A valine sits on the face of a helix, a small nonpolar knob with a lysine and an arginine close by. It lies within the site studied here, on an HD/PDEase domain-containing protein from Ignavibacterium.

Target sequence: MNQKLIKKSESYVKNILSERCPNNYRYHNYYHVQKVVEAAITISESEKVTDEEKEIIILACLFHDIGYIDICEGHEIKSCVYARNFLSKENYPEKRIQQIESCILATKIPQQPKNKLEMIVCDADLHHLGSDDFLEVGNNLRYEIEYSNKIHFTDEGWLEKTISFNKSHSYFTDYAKRIFGVKKNLNITELEKMLDSERQKFK

Starting 80-residue minibinder: MDPEKLEELIELTREMEENPENAEDYLEEIGELAEELGIDFEKTLSPAKEVFGRSGDELKNARSIAAYLRAAYEMIREEQ

Predicted complex (target, then binder):
Amino acid sequence: MNQKLIKKSESYVKNILSERCPNNYRYHNYYHVQKVVEAAITISESEKVTDEEKEIIILACLFHDIGYIDICEGHEIKSCVYARNFLSKENYPEKRIQQIESCILATKIPQQPKNKLEMIVCDADLHHLGSDDFLEVGNNLRYEIEYSNKIHFTDEGWLEKTISFNKSHSYFTDYAKRIFGVKKNLNITELEKMLDSERQKFK
Amino acid sequence: MDPEKLEELIELTREMEENPENAEDYLEEIGELAEELGIDFEKTLSPAKEVFGRSGDELKNARSIAAYLRAAYEMIREEQ
Repeated sequence: MNQKLIKKSESYVKNILSERCPNNYRYHNYYHVQKVVEAAITISESEKVTDEEKEIIILACLFHDIGYIDICEGHEIKSCVYARNFLSKENYPEKRIQQIESCILATKIPQQPKNKLEMIVCDADLHHLGSDDFLEVGNNLRYEIEYSNKIHFTDEGWLEKTISFNKSHSYFTDYAKRIFGVKKNLNITELEKMLDSERQKFK
Repeated sequence: MDPEKLEELIELTREMEENPENAEDYLEEIGELAEELGIDFEKTLSPAKEVFGRSGDELKNARSIAAYLRAAYEMIREEQ
């Protein structure tokens, strides 16, 4: 596994996101990228991928959101362009760059990964749905959407949207289904209780 | 690099995305202008086709290829 390239890529992505990411991006920032990479490593080890495959997964996760510095809609294609531009200059093999681009594209909602590497990247990208910090991450995303789009959700409307998204999503890898999936179901139950409580305020 | 011609190149990719049924004509125009600007058209087009041009929906493929080309040329513009 090329640790020098991974460290160069980490520095590149961190510097760009730190310098160019808007202050109001509480979700789409380097902290998110860092947590996704950590989740991807964990899933990759459980799914017993090769070192070459793990390298591809890590690089895809590092670059997957960099396009957000320019645009929200279509950021995946922008992220692919940034990844290719950087990795080509590092003389990274063309076939592996294509695999990284395919993994980045697979993160576009609704996620429809076509192979194991894409499944791992997709599950890493949405690992927070099955995490203990689920509600905190959700609040950061809500703030970012409301600010960036000049809109305001009611608490009920946000809960309904979040429950709907979580119920339409399913994890792809065996690891994520077993580990993240259990907590995700508990998180959905908590959201449903919050929605019921919110609706009762108007009685 | 000529900034007005680079903007024209970017606009051609937008027009291709909006008119994907005419993709072959736009790709010819894009290729000629890119080479005039010193941009290796095949180096950008080849990966666009390999990653984004693989569905059975030719119009969707053309739109995705156009979006990729536009993103690549916008990156070049930012570096000018």

All structures here are predicted, and every effect on binding is a computed judgment of the modelled interface, not a measurement. Each step alters the parent sequence, the best binder design so far, and is compared with it.

Q: Met75, in binder helix 4, rests against target Val81, Tyr82 and Asn85. What does M75F do?

A: Computed binding goes up, and the substitution is kept. Phe75 touches the same residues, and its flat, rigid ring probably covers them better than flexible methionine. Binder Glu79 also gains a salt bridge to target Lys89, while binder Ala71 loses contact with Val81.

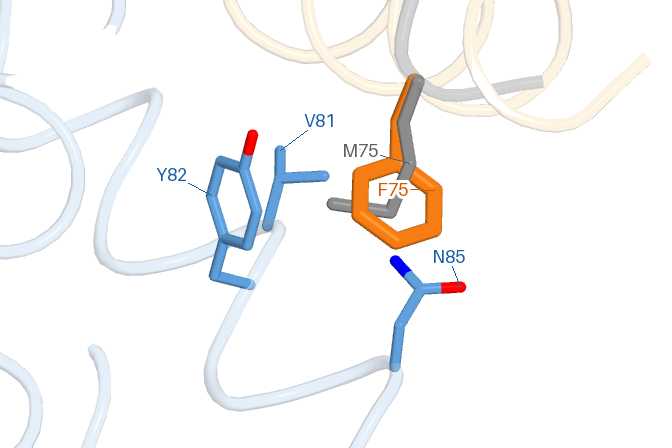
M75F beside target Val81, Tyr82 and Asn85, with the old side chain gray, the new one orange and target residues blue. Here and below, any dashes link polar atoms that lie close in one sampled model; a bond that most other predictions lack is treated as absent in the text.

Q: Pro47, in binder helix 3, lies against target Arg84. How does P47S fare?

A: It is a poorer predicted binder. Ser47 only grazes target Arg84 and Glu94, binder Phe52 leaves target Cys80, and the Lys89 salt bridge goes. A small polar side chain may replace proline's nonpolar ring poorly.

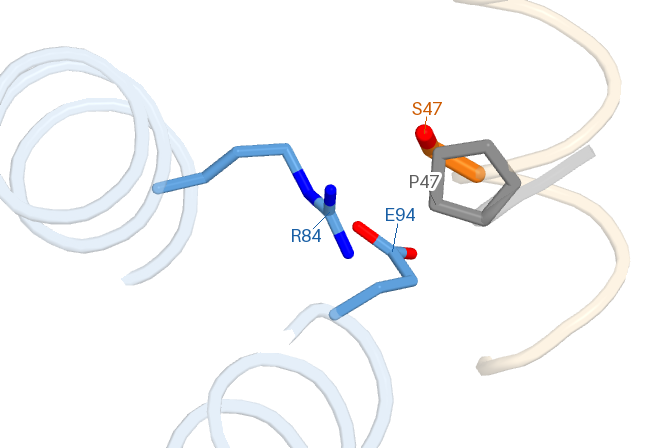
P47S with target Arg84 and Glu94.

Q: Binder Val51 touches target Gln98 and Glu101, Phe52 meets target Ile77, Cys80 and Leu105, and Glu74 pairs with target Lys78. What follows from V51Y/F52M/E74Q?

A: Predicted affinity is far lower, and the binder cannot be placed reliably. Added bulk, a lost ring and a lost charge could each contribute.

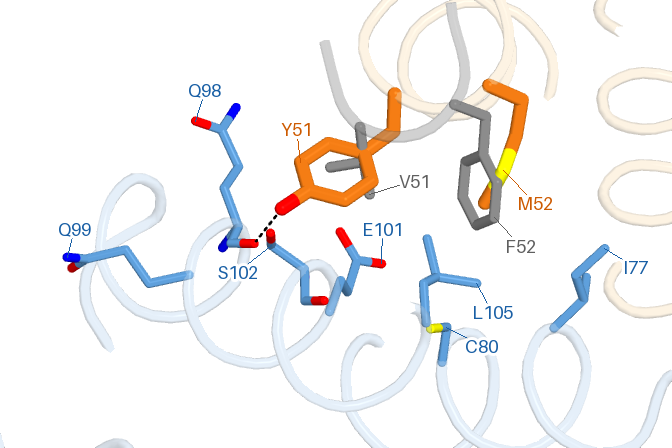
V51Y/F52M near target Ile77, Cys80, Gln98, Glu101 and Leu105.

Q: Ala72, in binder helix 4, only brushes target Val81. What is the effect of A72Q?

A: The substitution is predicted to be advantageous and joins the parent sequence. Gln72 lies against Val81 and hydrogen-bonds to target Asn85, which plausibly outweighs losing the Lys89 salt bridge.

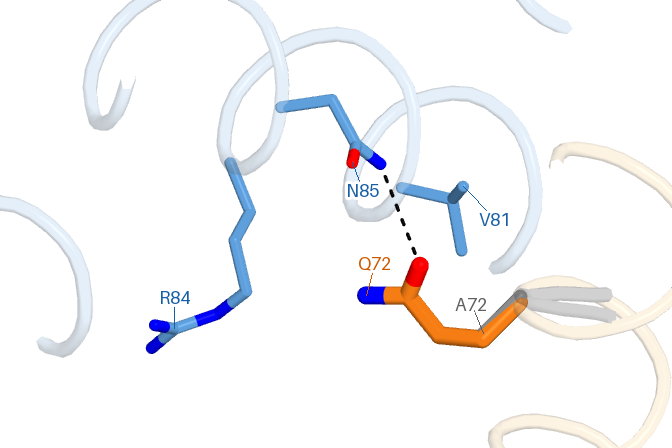
A72Q with target Val81, Arg84 and Asn85.

Q: In helix 4, binder Ser64 skims target Ile77 and Ala71 touches target Lys78. What about S64G/A71V?

A: Computed binding goes down. Gly64 has no lasting contact, while Val71 reaches target Ile77, Lys78 and Val81. Binder Glu74 loses its salt bridge to Lys78, though Glu78 gains one to target Arg20. Both glycine and valine suit helices poorly, so either could be responsible.

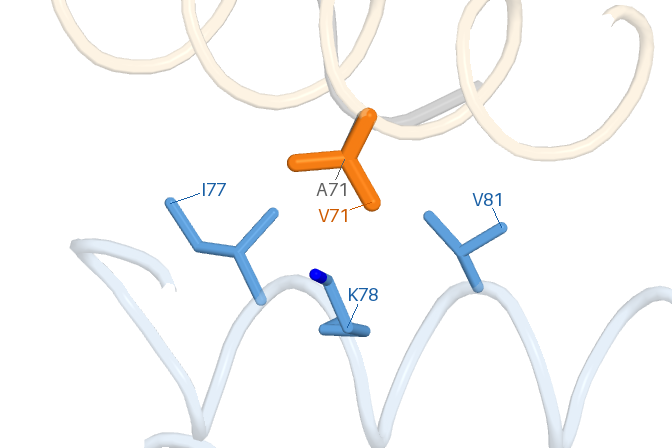
A71V with target Ile77, Lys78 and Val81.

Q: Ala67, in binder helix 4, makes slight contact with target Ile77. How does A67V compare?

A: Predicted affinity is lower, even though Val67 now presses against Ile77. The gap may be too narrow for a larger side chain.

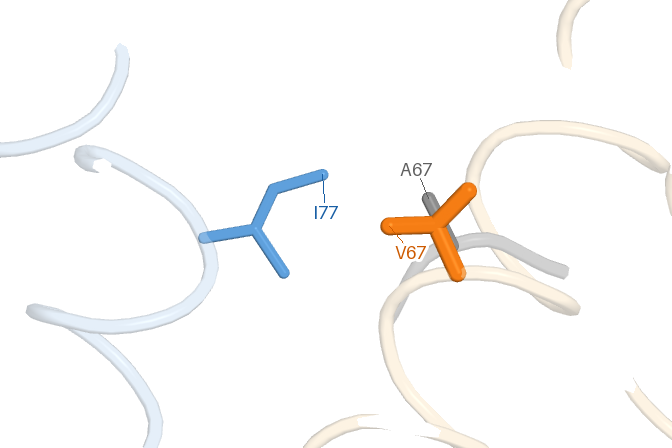
A67V beside target Ile77.

Q: Binder Phe75 covers target Val81, Tyr82 and Asn85. What does F75Y change?

A: It is predicted to be tolerated, with no clear gain, so phenylalanine stays. Tyr75 keeps the same contacts, suggesting that the ring matters and the hydroxyl adds little.

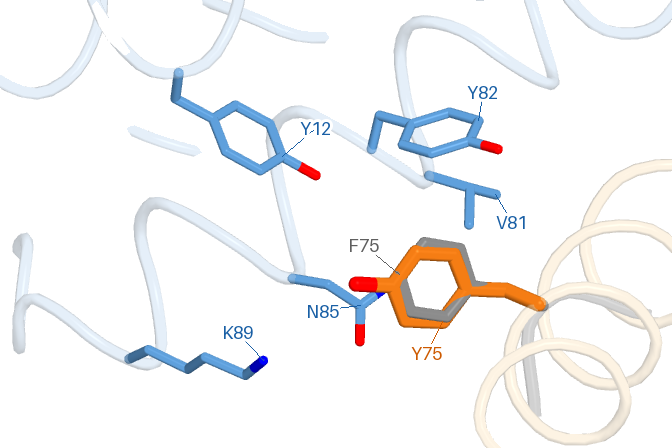
F75Y with target Tyr12, Val81, Tyr82, Asn85 and Lys89.

Q: Binder Gln72 touches target Val81 and hydrogen-bonds to Asn85. What happens with Q72F?

A: This is a poorer predicted binder. Phe72 hardly meets either residue. Its ring cannot make the hydrogen bond and seems to offer little in exchange.

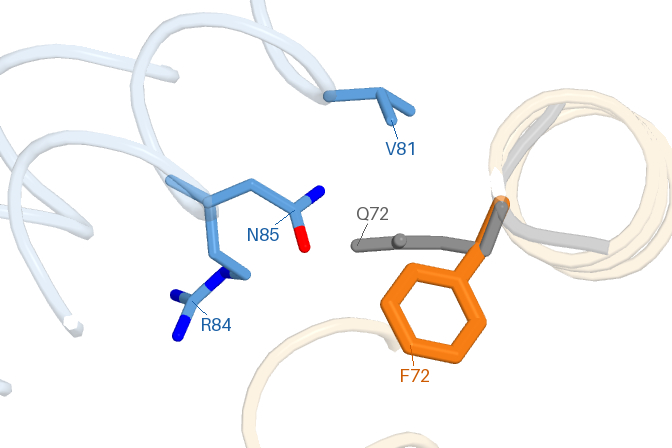
Q72F with target Val81, Arg84 and Asn85.

Q: Binder Leu45 in helix 3 and Leu59 in helix 4 have no stable target contact, and Glu50 grazes target Gln98. How does L45Y/E50P/L59E fare?

A: Predicted affinity is higher, and all three are carried forward. Tyr45 and Glu59 remain off the interface, and Pro50 still only grazes Gln98. Binder Pro47 settles against target Glu94, while binder Tyr68 loses a hydrogen bond to target Glu101. These contacts do not explain the gain, and no single substitution can be credited.

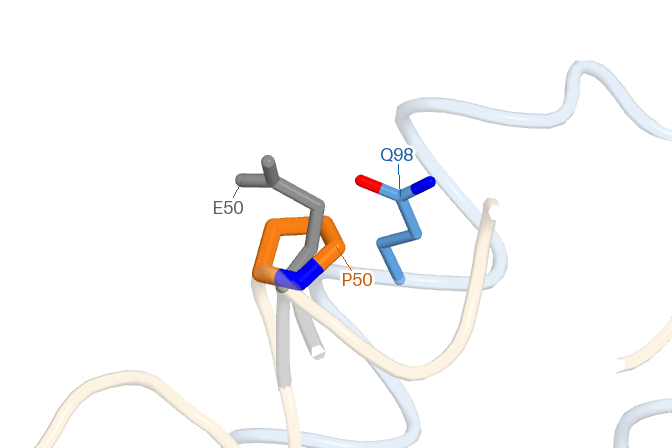
E50P beside target Gln98.

Q: Binder Val51 meets target Gln98 and Glu101, while Tyr68 lies on target Ile77 and Val81 and hydrogen-bonds to Arg84. What results from V51Y/Y68L?

A: The pair is predicted to be severely damaging, leaving no dependable binding pose. Tyr51 also appears in the earlier large drop and may be too bulky, but it is never tested alone. Leu68 meanwhile gives up both ring and hydroxyl.

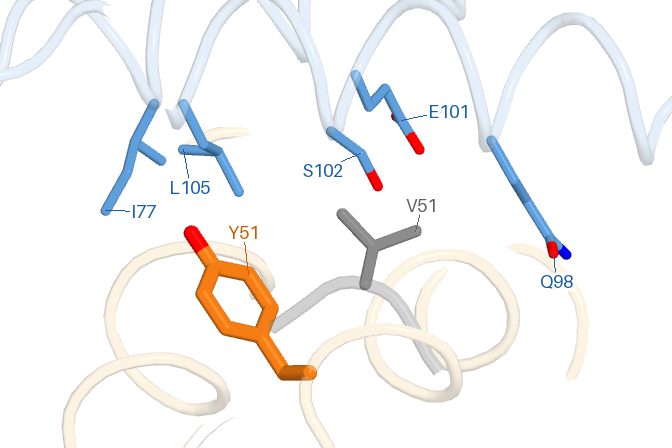
V51Y, laid onto the earlier design's pose, near target Ile77, Gln98, Glu101, Ser102 and Leu105.

Q: Binder Pro47 touches target Glu94, and Ala71 touches target Lys78. What does P47A/A71L do?

A: Computed binding is about level, and the parent sequence stands. Ala47 only skims target Arg84, Glu94 and Gln98. Leu71 contacts target Ile77 as well as Lys78, but binder Glu74 again loses its salt bridge. Gains and losses may cancel.

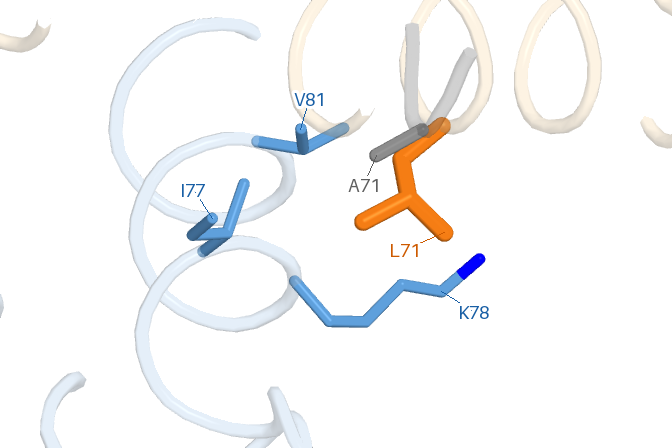
A71L with target Ile77, Lys78 and Val81.

Q: Binder Gln72 spans target Val81 and Asn85. What is the effect of Q72E?

A: Computed binding goes down. Glu72 keeps the hydrogen bond to Asn85 but stops packing against Val81, perhaps because a charged group prefers water to a nonpolar neighbor.

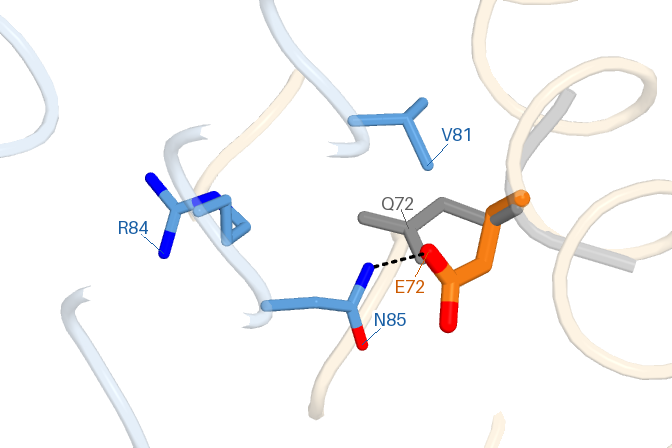
Q72E with target Val81, Arg84 and Asn85.

Q: Arg54, in a binder loop, forms a salt bridge with target Glu118 and lies against target Lys114 despite their like charges. How does R54H compare?

A: It is a poorer predicted binder. Shorter and mostly neutral, His54 barely reaches Lys114 and loses the salt bridge, the likely cost. Binder Pro47 and Phe52 also slip off target Glu94 and Cys80, although Pro50 moves against target Gln98.

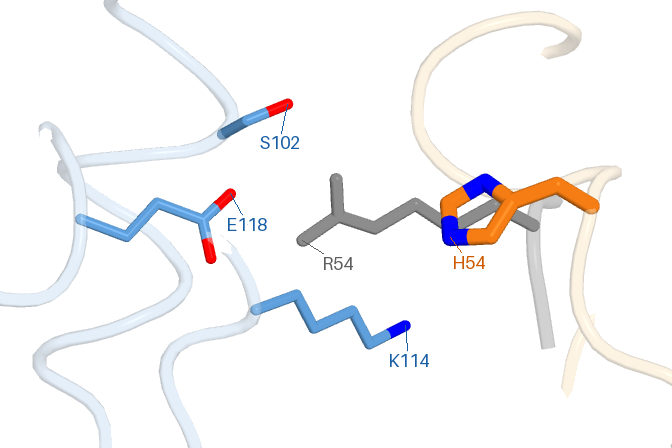
R54H with target Ser102, Lys114 and Glu118.

Q: Binder Tyr68, in helix 4, covers target Ile77 and Val81 and hydrogen-bonds to Arg84. What follows from Y68D?

A: Predicted affinity is much lower, and the binder's placement becomes uncertain. Aspartate could in principle pair with arginine, but it is probably too short and polar to cover this nonpolar surface.

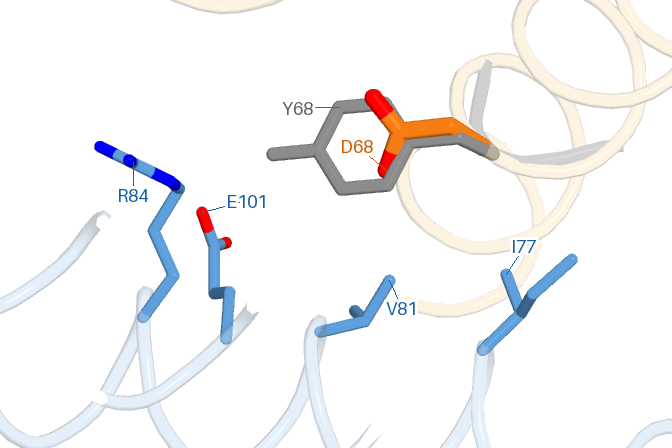
Y68D, laid onto the earlier design's pose, with target Ile77, Val81, Arg84 and Glu101.

Q: Starting again from binder Tyr68 and its contacts with target Ile77, Val81 and Arg84, what about Y68T?

A: Computed binding goes down sharply, again without a reliable pose. Threonine has a hydroxyl but lacks tyrosine's reach and breadth. Together with the leucine and aspartate variants, this suggests that the position needs a large ring.

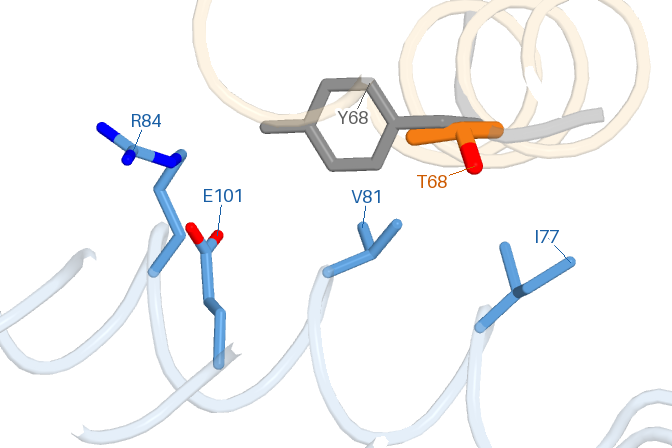
Y68T with target Ile77, Val81, Arg84 and Glu101.

Q: Binder Arg54 lies along target Lys114 and pairs with Glu118. What does R54Y do?

A: The substitution is predicted to be damaging. Tyr54 both touches and hydrogen-bonds to Lys114, yet like histidine it forms no salt bridge with Glu118. That charge pair appears to be worth more.

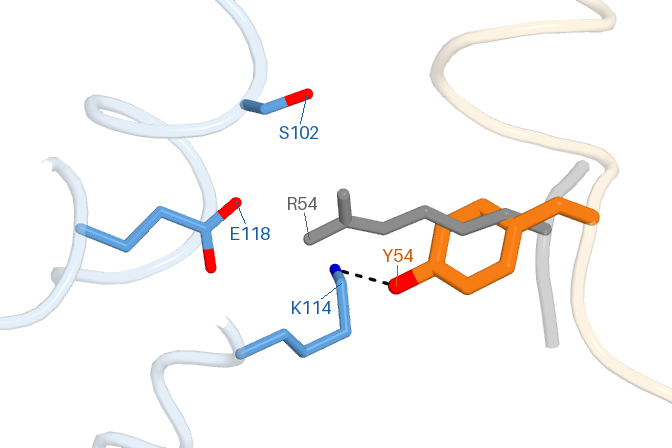
R54Y with target Ser102, Lys114 and Glu118.

Q: Binder Ala67 lightly touches target Ile77. How does A67L fare?

A: It is a far poorer predicted binder. Leu67 packs against Ile77, and binder Glu78 ends up near the like-charged target Asp70. The penalty grows from valine to leucine, consistent with crowding.

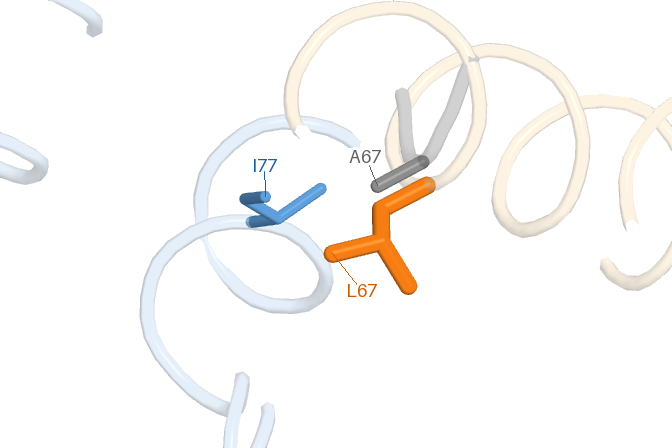
A67L beside target Ile77.

Q: Binder Ser64 skims target Ile77, and Gln72 touches target Val81 and hydrogen-bonds to Asn85. What results from S64L/Q72S?

A: Predicted affinity is higher, and both substitutions are kept. Leu64 only grazes Ile77, and Ser72 only grazes Val81, with the hydrogen bond gone. The contacts do not account for the gain. Leucine may stabilize helix 4, but neither change is tested alone.

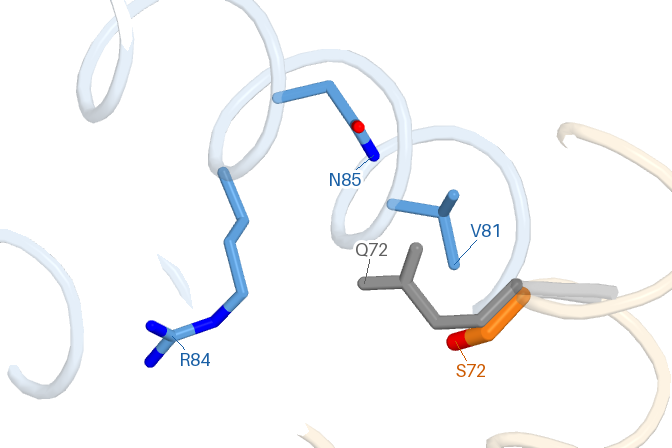
Q72S with target Val81, Arg84 and Asn85.

This design is the best overall, a far better predicted binder than the start, with a confidently modelled interface. Relative to the start, it carries L45Y/E50P/L59E/S64L/A72S/M75F.

Final sequence: MDPEKLEELIELTREMEENPENAEDYLEEIGELAEELGIDFEKTYSPAKPVFGRSGDEEKNARLIAAYLRASYEFIREEQ

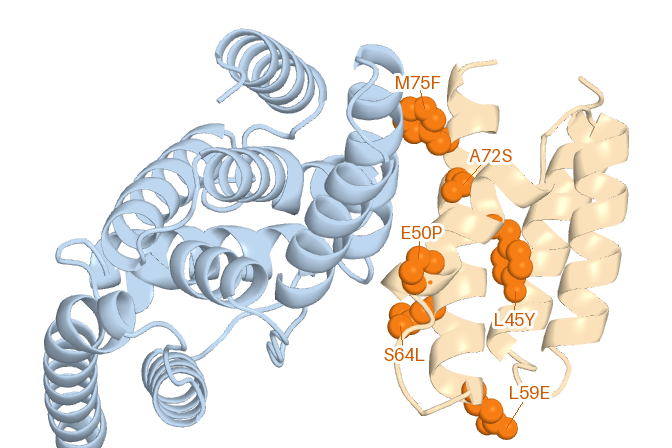
The final complex, with the target pale blue, the binder pale orange and side chains that differ from the start as orange spheres.

The predictions favor aromatic rings around target Val81: tyrosine at binder position 68, covering Ile77 and Val81 while hydrogen-bonding to Arg84, and phenylalanine or tyrosine at 75, over Val81, Tyr82 and Asn85. They also favor arginine at 54, paired with target Glu118, and proline over serine at 47. Binder Val51 against target Gln98 and Glu101, Phe52 against Cys80 and Leu105, and Ala71 and Glu74 at Lys78 complete the interface, though these are varied only in combinations. Position 72 suits a neutral polar side chain, either glutamine or, alongside Leu64, serine.

The predictions argue against shrinking binder Tyr68, enlarging Ala67, removing the charge at 54, and placing phenylalanine or glutamate at 72. With less certainty, they also disfavor tyrosine at 51.